Designing a minibinder against an actinomycete GCN5-related N-acetyltransferase

The binder covers a mostly helical surface on its target, a GCN5-related N-acetyltransferase from Actinomycetes. The patch combines two neighboring tyrosines with prolines, a phenylalanine, a glutamine and several acidic side chains. The 63-residue minibinder meets it with a helix, strands and loops. All structures and binding effects described here are computed predictions, not experimental measurements.

Target sequence: MTAPCAKCLTDAMRIDLSVDGHPVVVRDLEPADEQAVLAVFAASDDWFVAATGQPSAPGDVQSAYYSLPEGHEFDDKVLLVIEADREIVGFVDALRRYPHSASVGIGTFLIRPEFRRLGIGRTVAQALSAAAAEQDFVQVSAHVVEGWAPGRKFLATLGATFSKPAVPGGIGNRNVGPDEGSKKVIPATFMIG

Starting binder sequence: MTLLELSLKIRKEYRGKVRIRYERKGDIGYAIFISKKTGKVVAIIEFPFDDPNKYTVKEYPLK

Here is the predicted structure of the unmutated complex.
């Protein structure tokens, strides 16, 4: 039995792009990035409140890092930062082989509001999809919190097919503080390759 | 050492040797490391959610 090459995941991910004349880099999360990532989270507190019922907190980086569905390895988790003009403006939390072996699951894809209208998100998502296709993935699985229009619009521009709202499982089920009720999500998939 | 630094170091050192169960209970995060070979818990990292760098590491079965 041959698992996907661990070297393909452990090679330092770096994708250099140009969006509207600005250099954009997508690369692996490093420890020095933590404060900038927390600033991205804080700038997205409306999403965090919609998704979890509360604003982001310092532990949310650790939650992204350690949240693995049963049956997954550390190597399946992919945490990336997005830089624009050498400034960290975004964060991606993805999981290889989720919900099945030919799919990549997206748990979180955030860009600071002031950078959203520049086409960075679409260009990064397309580049990451191409990279996943080179590793023989054929599908991206994502979700959007029910009623979160910005997320739904973004996924639609990527060509996603949406399913009926559901209670999140696996990558979409973030641990939340006490007294949280379940939040419904709209599952989305799109084919790559 | 920050918790993120420790976590990335653990990922490199224990690649393929442990599985991880993660739980958040209120304001505390728990990362539970389980040996794939023995099936036993070998360590728990416990951290305050509002200040992860005040984490503790509990090793088992060291007692």
């Amino acid at each position: 039995m041959t698992a996907p090459c661990a070297k393909c995941l452990t090679d330092a991910m770096r994708i250099d792009l140009s969006v509207d004349g600005h250099p954009v880099v997508v690369r692996d999360l490093e420890p020095a990035d933590e404060q900038a990532v927390l600033a991205v989270f804080a700038a997205s507190d409306d999403w965090f409140v919609a998704a979890t019922g509360q604003p982001s907190a310092p532990g949310d980086v650790q939650s992204a890092y350690y949240s693995l569905p049963e049956g997954h390895e550390f190597d399946d988790k992919v945490l990336l930062v997005i830089e624009a003009d050498r400034e960290i403006v975004g964060f991606v939390d993805a999981l290889r082989r989720y919900p099945h072996s030919a799919s990549v699951g997206i748990g979180t894809f955030l860009i600071r509001p002031e950078f959203r209208r520049l086409g960075i998100g679409r260009t990064v998502a397309q580049a990451l999809s191409a990279a996943a296709a080179e590793q023989d993935f054929v599908q991206v699985s994502a979700h959007v919190v029910e009623g979160w229009a910005p997320g739904r619009k973004f996924l639609a521009t990527l060509g996603a097919t949406f399913s009926k709202p559901a209670v999140p499982g696996g990558i979409g089920n973030r641990n939340v503080g006490p007294d949280e009720g379940s939040k419904k999500v709209i599952p989305a998939t799109f084919m790559i390759g | 050492m920050t918790l993120l630094e420790l976590s990335l170091k653990i990922r490199k050192e224990y690649r393929g040797k442990v599985r991880i169960r993660y739980e958040r209970k209120g304001d505390i995060g728990y990362a539970i490391f389980i040996s794939k070979k023995t099936g036993k818990v070998v360590a728990i990292i416990e951290f305050p959610f509002d200040d992860p760098n005040k984490y503790t590491v509990k090793e088992y079965p060291l007692k």

Each design is built on and compared with the reference, meaning the best design so far, which at first is the starting binder.

1. What happens when the binder takes Leu8 to Tyr and Phe33 to Tyr together? Leu8, in the helix, rests against target Pro31 and Tyr65, and Phe33, in the second strand, touches target Tyr66. Prediction: The pair is predicted to strengthen binding, and this design becomes the reference. Tyr8 keeps both contacts and adds a hydrogen bond to the backbone of target Leu29, while Tyr33 only grazes Tyr66. A broad ring probably suits the proline and tyrosine beside position 8, though the two substitutions cannot be credited separately.

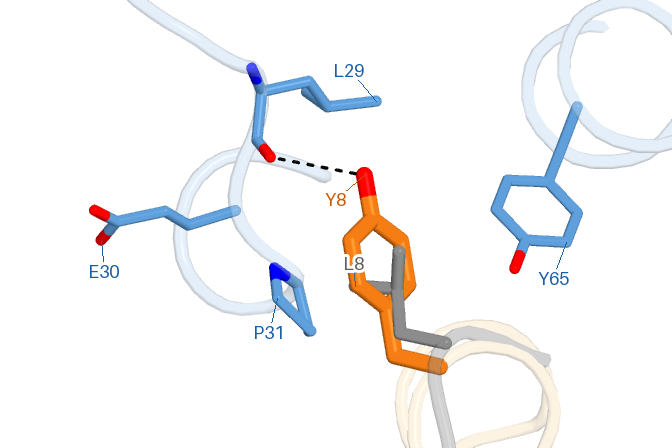
Binder Leu8 to Tyr, with the old side chain in gray, the new one in orange, and target Leu29, Glu30, Pro31 and Tyr65 in blue. These views use one predicted model apiece and draw its polar contacts as dashes; the text goes by what most predictions agree on, which may be fewer bonds.

2. Does adding a hydroxyl through Phe47 to Tyr matter? Phe47, in the binder's third strand, lies against target Gln62 and Tyr66. Prediction: The substitution is predicted to be neutral, and the reference stays. Tyr47 touches the same residues and makes no hydrogen bond to the target, which suggests that the hydroxyl has little to offer here.

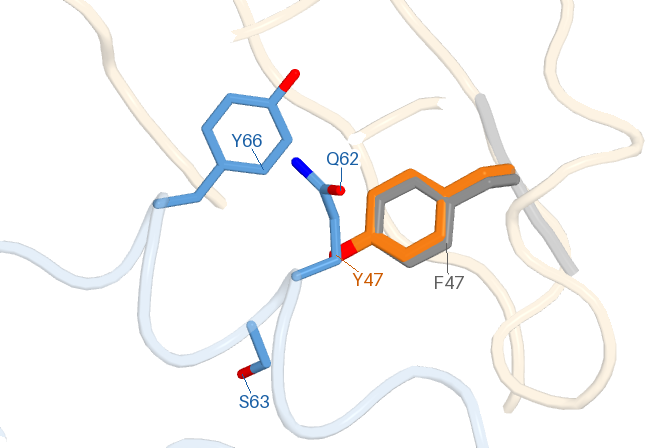
Binder Phe47 to Tyr beside target Gln62, Ser63 and Tyr66.

3. How does the binder fare with Arg11 to Gln and Tyr33 to Phe? Arg11, in the helix, contacts target Phe74 and forms a salt bridge with Asp75, while binder Tyr33 brushes target Tyr66. Prediction: Binding is predicted to stay about the same, so neither substitution is kept. Gln11 loses the salt bridge but still meets Phe74, and Phe33 makes only glancing contact with Tyr66. Unless the effects cancel, neither the charge at position 11 nor the hydroxyl at 33 seems essential.

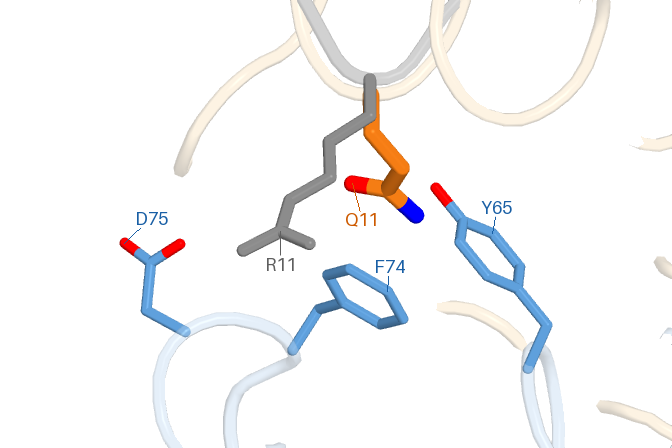
Binder Arg11 to Gln near target Tyr65, Phe74 and Asp75.

4. What follows from Ser7 to Glu and Tyr8 to Phe, side by side in the binder's helix? Ser7 touches and hydrogen bonds with target Tyr65 and Tyr66. Tyr8 lies against target Pro31 and Tyr65 and bonds to the Leu29 backbone. Prediction: This combination is predicted to be beneficial and becomes the reference. Glu7 keeps serine's partners and also reaches target Gln62 with a hydrogen bond. Phe8 trades the bond to Leu29 for packing against it. The longer polar reach, the nonpolar fit or both may account for the gain.

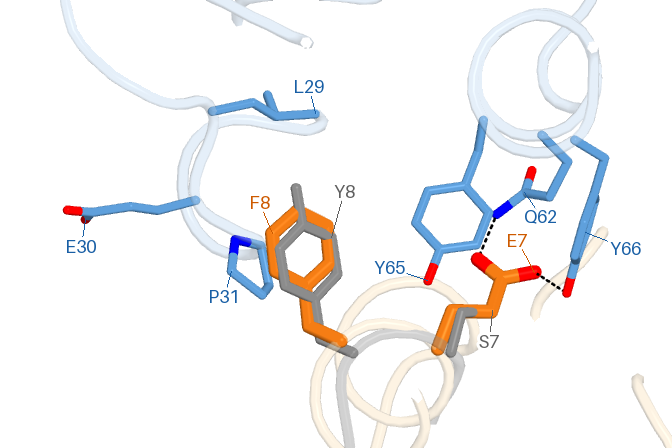
Binder Ser7 to Glu and Tyr8 to Phe with target Leu29, Pro31, Gln62, Tyr65 and Tyr66.

5. What do Arg15 to Tyr and Ala31 to Asn do? Arg15, in a binder loop, touches target Thr10 and pairs with the charge of Asp75. Binder Ala31, in the second strand, sits against target Tyr66. Prediction: They are predicted to weaken binding greatly and are discarded. Tyr15 replaces the salt bridge with a hydrogen bond, and Asn31 still touches Tyr66, but binder Glu7 loses its hold on target Gln62. The cost could come from the missing charge pair or from a larger, polar group crowding Tyr66.

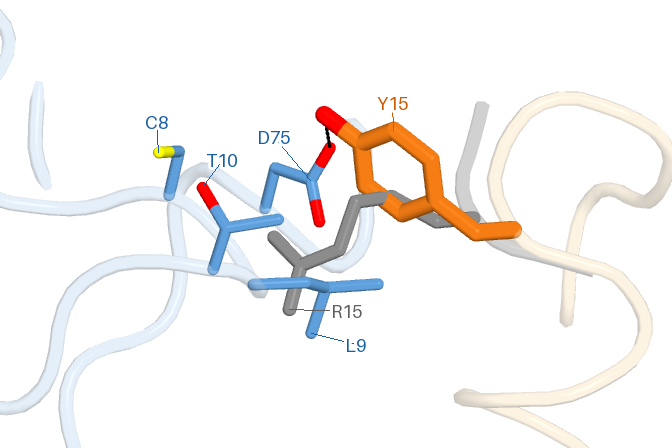
Binder Arg15 to Tyr near target Cys8, Leu9, Thr10 and Asp75.

6. How does the binder's helix take Leu4 to Arg with Glu7 to Met? Leu4 nestles among target Pro31, Glu34 and Val61, and Glu7 hydrogen bonds with target Gln62, Tyr65 and Tyr66. Prediction: The pair is predicted to be strongly deleterious, leaving the reference unchanged. Arg4 gains a salt bridge to Glu34, a bond to the Pro31 backbone and contact with Tyr65, but leaves Val61. Met7 touches both tyrosines without hydrogen bonding. The new charge pair apparently cannot repay what is lost at these positions.

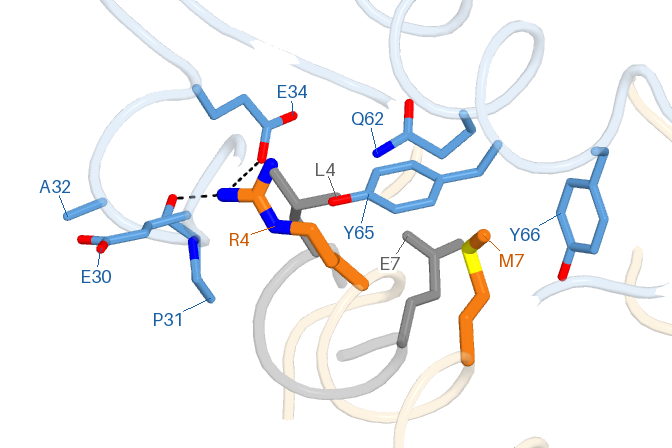
Binder Leu4 to Arg and Glu7 to Met with target Pro31, Glu34, Gln62, Tyr65 and Tyr66.

7. What is the effect of Ala31 to Arg plus Pro52 to Asn? Binder Ala31 faces target Tyr66, and Pro52, in a binder loop, leans on target Pro58 and Gln62. Prediction: Binding is predicted to weaken sharply, and the design is set aside. Both new residues keep the old contacts and add hydrogen bonds to the target, Arg31 with the Gln62 backbone and Asn52 with Glu34 and Gln62. However, binder Tyr33 loses contact with Tyr66. Crowding by arginine or the loss of proline's rigidity may outweigh the added bonds.

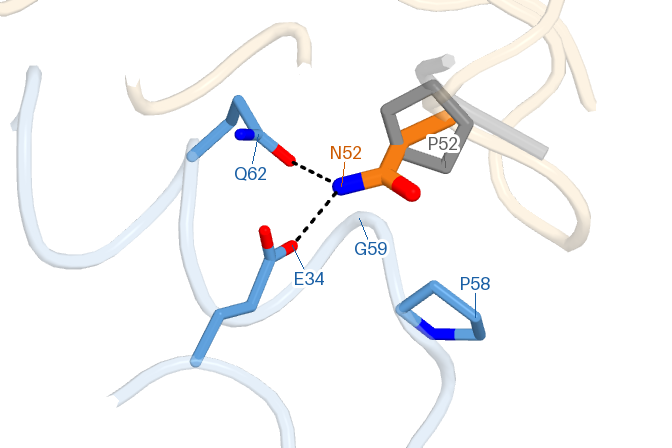
Binder Pro52 to Asn beside target Glu34, Pro58, Gly59 and Gln62.

8. What if Glu7 to Ser restores the binder's starting residue while Ala31 to Phe adds a ring? Glu7 links target Gln62, Tyr65 and Tyr66, and Ala31 touches only Tyr66. Prediction: These substitutions are predicted to be highly deleterious and are dropped. Ser7 keeps a hydrogen bond to Tyr66 but falls short of Gln62. Phe31 contacts Gln62 and Tyr66, while binder Tyr33 again parts from Tyr66. Both the shorter reach at position 7 and the bulk at 31 are plausible causes.

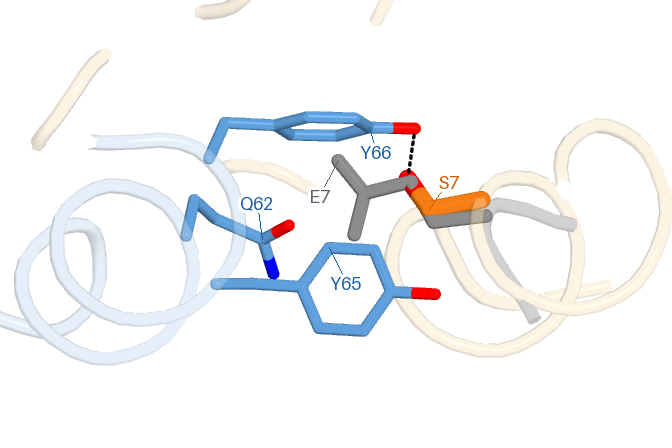
Binder Glu7 to Ser with target Gln62, Tyr65 and Tyr66.

9. Where do Leu4 to Val and Gly16 to Tyr lead? Binder Leu4 contacts target Pro31, Glu34 and Val61, whereas Gly16, in a binder loop, hardly meets target Asp75. Prediction: Together they are predicted to weaken binding greatly, so the reference holds. Val4 keeps Pro31 and Glu34 but misses Val61, as Arg4 does, and Tyr16 gains no firm contact. Leucine's nonpolar reach may matter, although valine also suits helices less well and the loop may need glycine's flexibility.

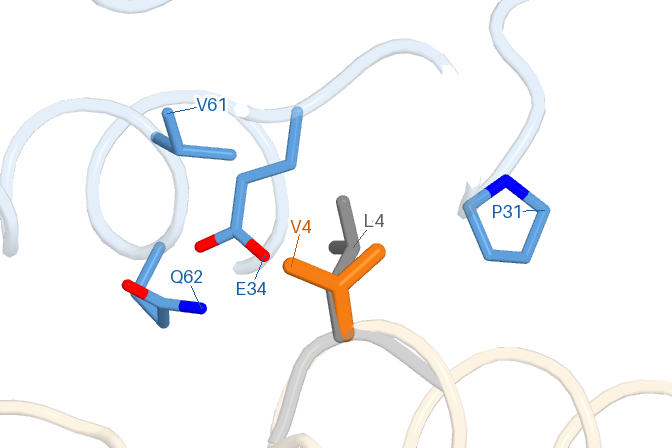
Binder Leu4 to Val among target Pro31, Glu34, Val61 and Gln62.

10. Does Leu62 to Phe change anything? This binder loop residue has no lasting contact with the target. Prediction: The substitution is predicted to be neutral and is not carried forward. Phe62 finds no stable partner either, which is probably why it makes little difference.

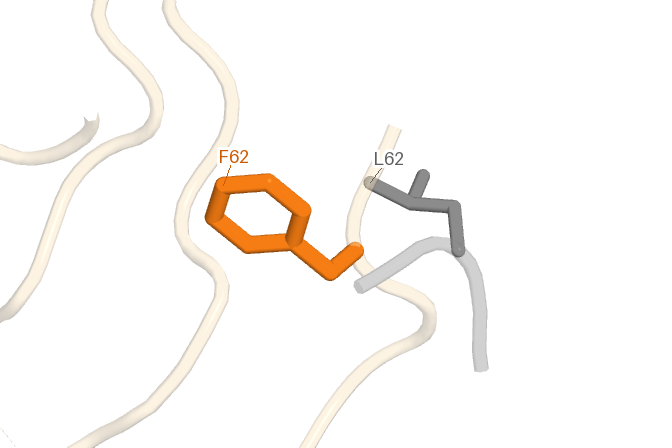
Binder Leu62 to Phe, with no target residue near enough to be drawn.

11. What comes of Phe49 to Gln? In a binder loop, Phe49 covers target Ala57, Gly59 and Asp60, and its backbone hydrogen bonds with that of Gly59. Prediction: Glutamine is predicted to weaken binding, so Phe49 stays. The backbone bond survives, but the packing disappears. This suggests that the ring makes its own contribution by covering that stretch of the target.

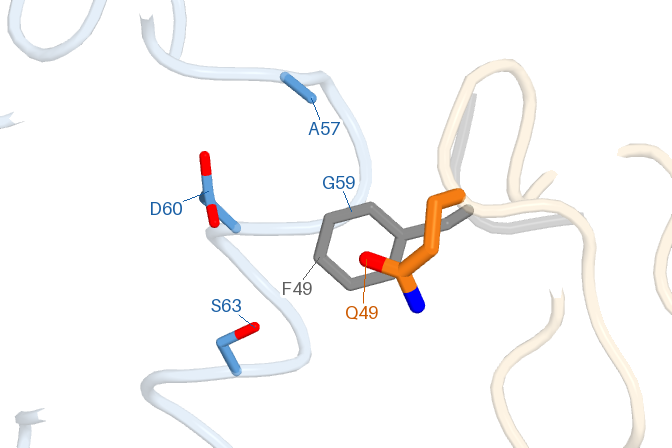
Binder Phe49 to Gln beside target Ala57, Gly59, Asp60 and Ser63.

12. How do Glu7 to Phe and Arg15 to His compare with the reference? Binder Glu7 bonds with target Gln62, Tyr65 and Tyr66, while binder Arg15 touches target Thr10 and forms a salt bridge with Asp75. Prediction: The pair is predicted to be deleterious and is not kept. Phe7 spreads over target Tyr65, Tyr66, Phe74 and Leu79 but makes no hydrogen bonds, and binder Phe8 loses Tyr65. His15 holds Asp75 by a hydrogen bond alone. Wider nonpolar contact seems not to replace the lost polar interactions.

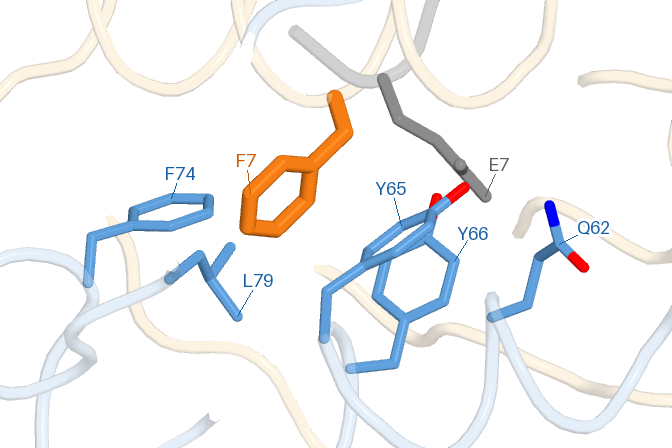
Binder Glu7 to Phe with target Gln62, Tyr65, Tyr66, Phe74 and Leu79.

13. What does Phe8 to Gln do on its own? In the binder's helix, Phe8 fits against target Leu29, Pro31 and Tyr65. Prediction: Binding is predicted to weaken, and the reference keeps Phe8. Gln8 retains only Pro31, and a new salt bridge between binder Arg15 and target Asp11 does not make up the difference. A flexible amide is probably a poor match for this largely nonpolar spot.

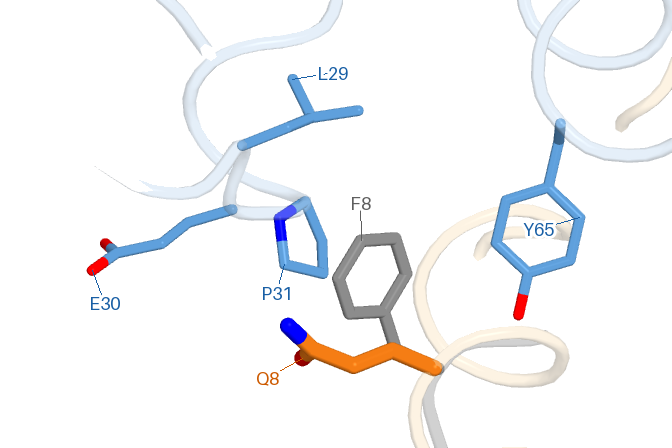
Binder Phe8 to Gln near target Leu29, Glu30, Pro31 and Tyr65.

14. What results from Arg11 to Tyr? In the reference, this binder helix residue rests on target Phe74 and hydrogen bonds with the backbone of Lys77. Prediction: Tyrosine is predicted to strengthen binding, and the design becomes the reference. Tyr11 stays against Phe74 and exchanges the Lys77 bond for hydrogen bonds to the backbone and side chain of target Asp75. A rigid ring tipped with a hydroxyl may serve these aromatic and acidic neighbors better than flexible arginine or glutamine does.

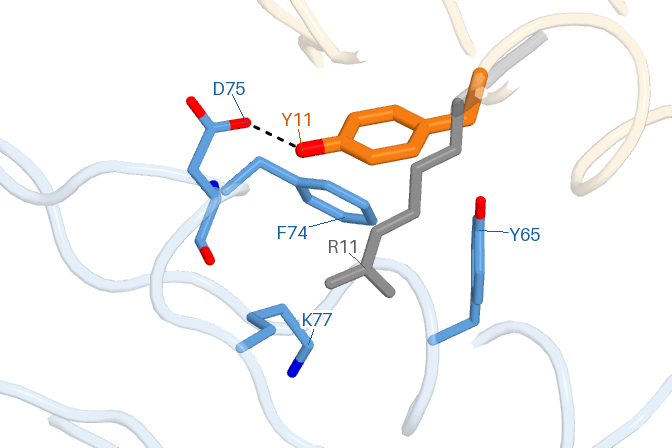
Binder Arg11 to Tyr with target Tyr65, Phe74, Asp75 and Lys77.

15. How does Ala31 to Leu fare alone? The alanine's methyl group, on the binder's second strand, touches target Tyr66. Prediction: The substitution is predicted to be strongly deleterious and is discarded. Leu31 gains no new partner, while binder Tyr33 loses a hydrogen bond to target Tyr66, binder Tyr11 loses its bond to the target Asp75 backbone, and binder Glu7 loses packing against target Tyr65. Since asparagine, arginine and phenylalanine here also appear in much poorer designs, size is the likely problem.

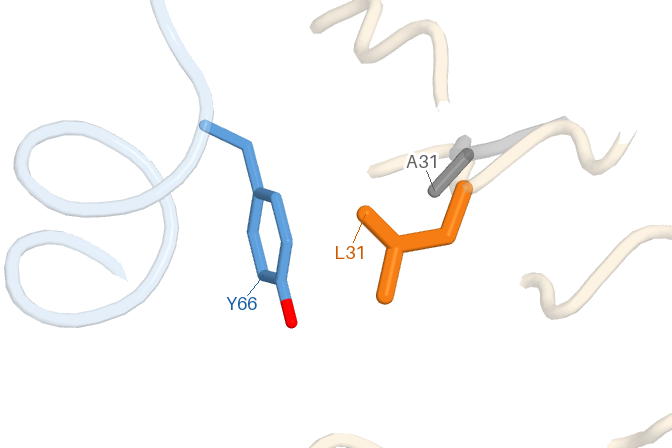
Binder Ala31 to Leu against target Tyr66.

The best overall is design 14, which is predicted to bind far more strongly than the start and has a confidently modelled interface. Its net substitutions are Ser7 to Glu, Leu8 to Phe, Arg11 to Tyr and Phe33 to Tyr.

Final binder sequence: MTLLELEFKIYKEYRGKVRIRYERKGDIGYAIYISKKTGKVVAIIEFPFDDPNKYTVKEYPLK

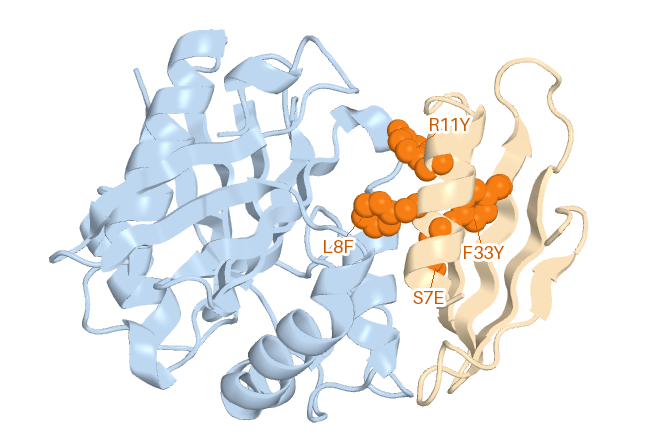
The final complex, with the target in pale blue, the binder in pale orange and the side chains that differ from the start as orange spheres.

Against this target, the predictions favor a binder helix that mixes nonpolar packing with well-placed hydrogen bonds. On the nonpolar side, binder Leu4 reaches target Pro31 and Val61, and an aromatic ring at binder position 8 covers target Leu29, Pro31 and Tyr65. On the polar side, binder Glu7 links target Gln62 and Tyr66, and binder Tyr11 joins target Phe74 and Asp75. The support for Leu4 and Glu7 comes only from paired substitutions.

Beyond the helix, the predictions favor keeping binder Phe49 over target Ala57, Gly59 and Asp60, and a side chain as small as alanine at binder position 31, against target Tyr66. Binder positions 33 and 47 appear to accept either phenylalanine or tyrosine. The predictions argue against bulk at position 31, glutamine in place of the rings at 8 and 49, and new polar contacts that come at the expense of existing packing.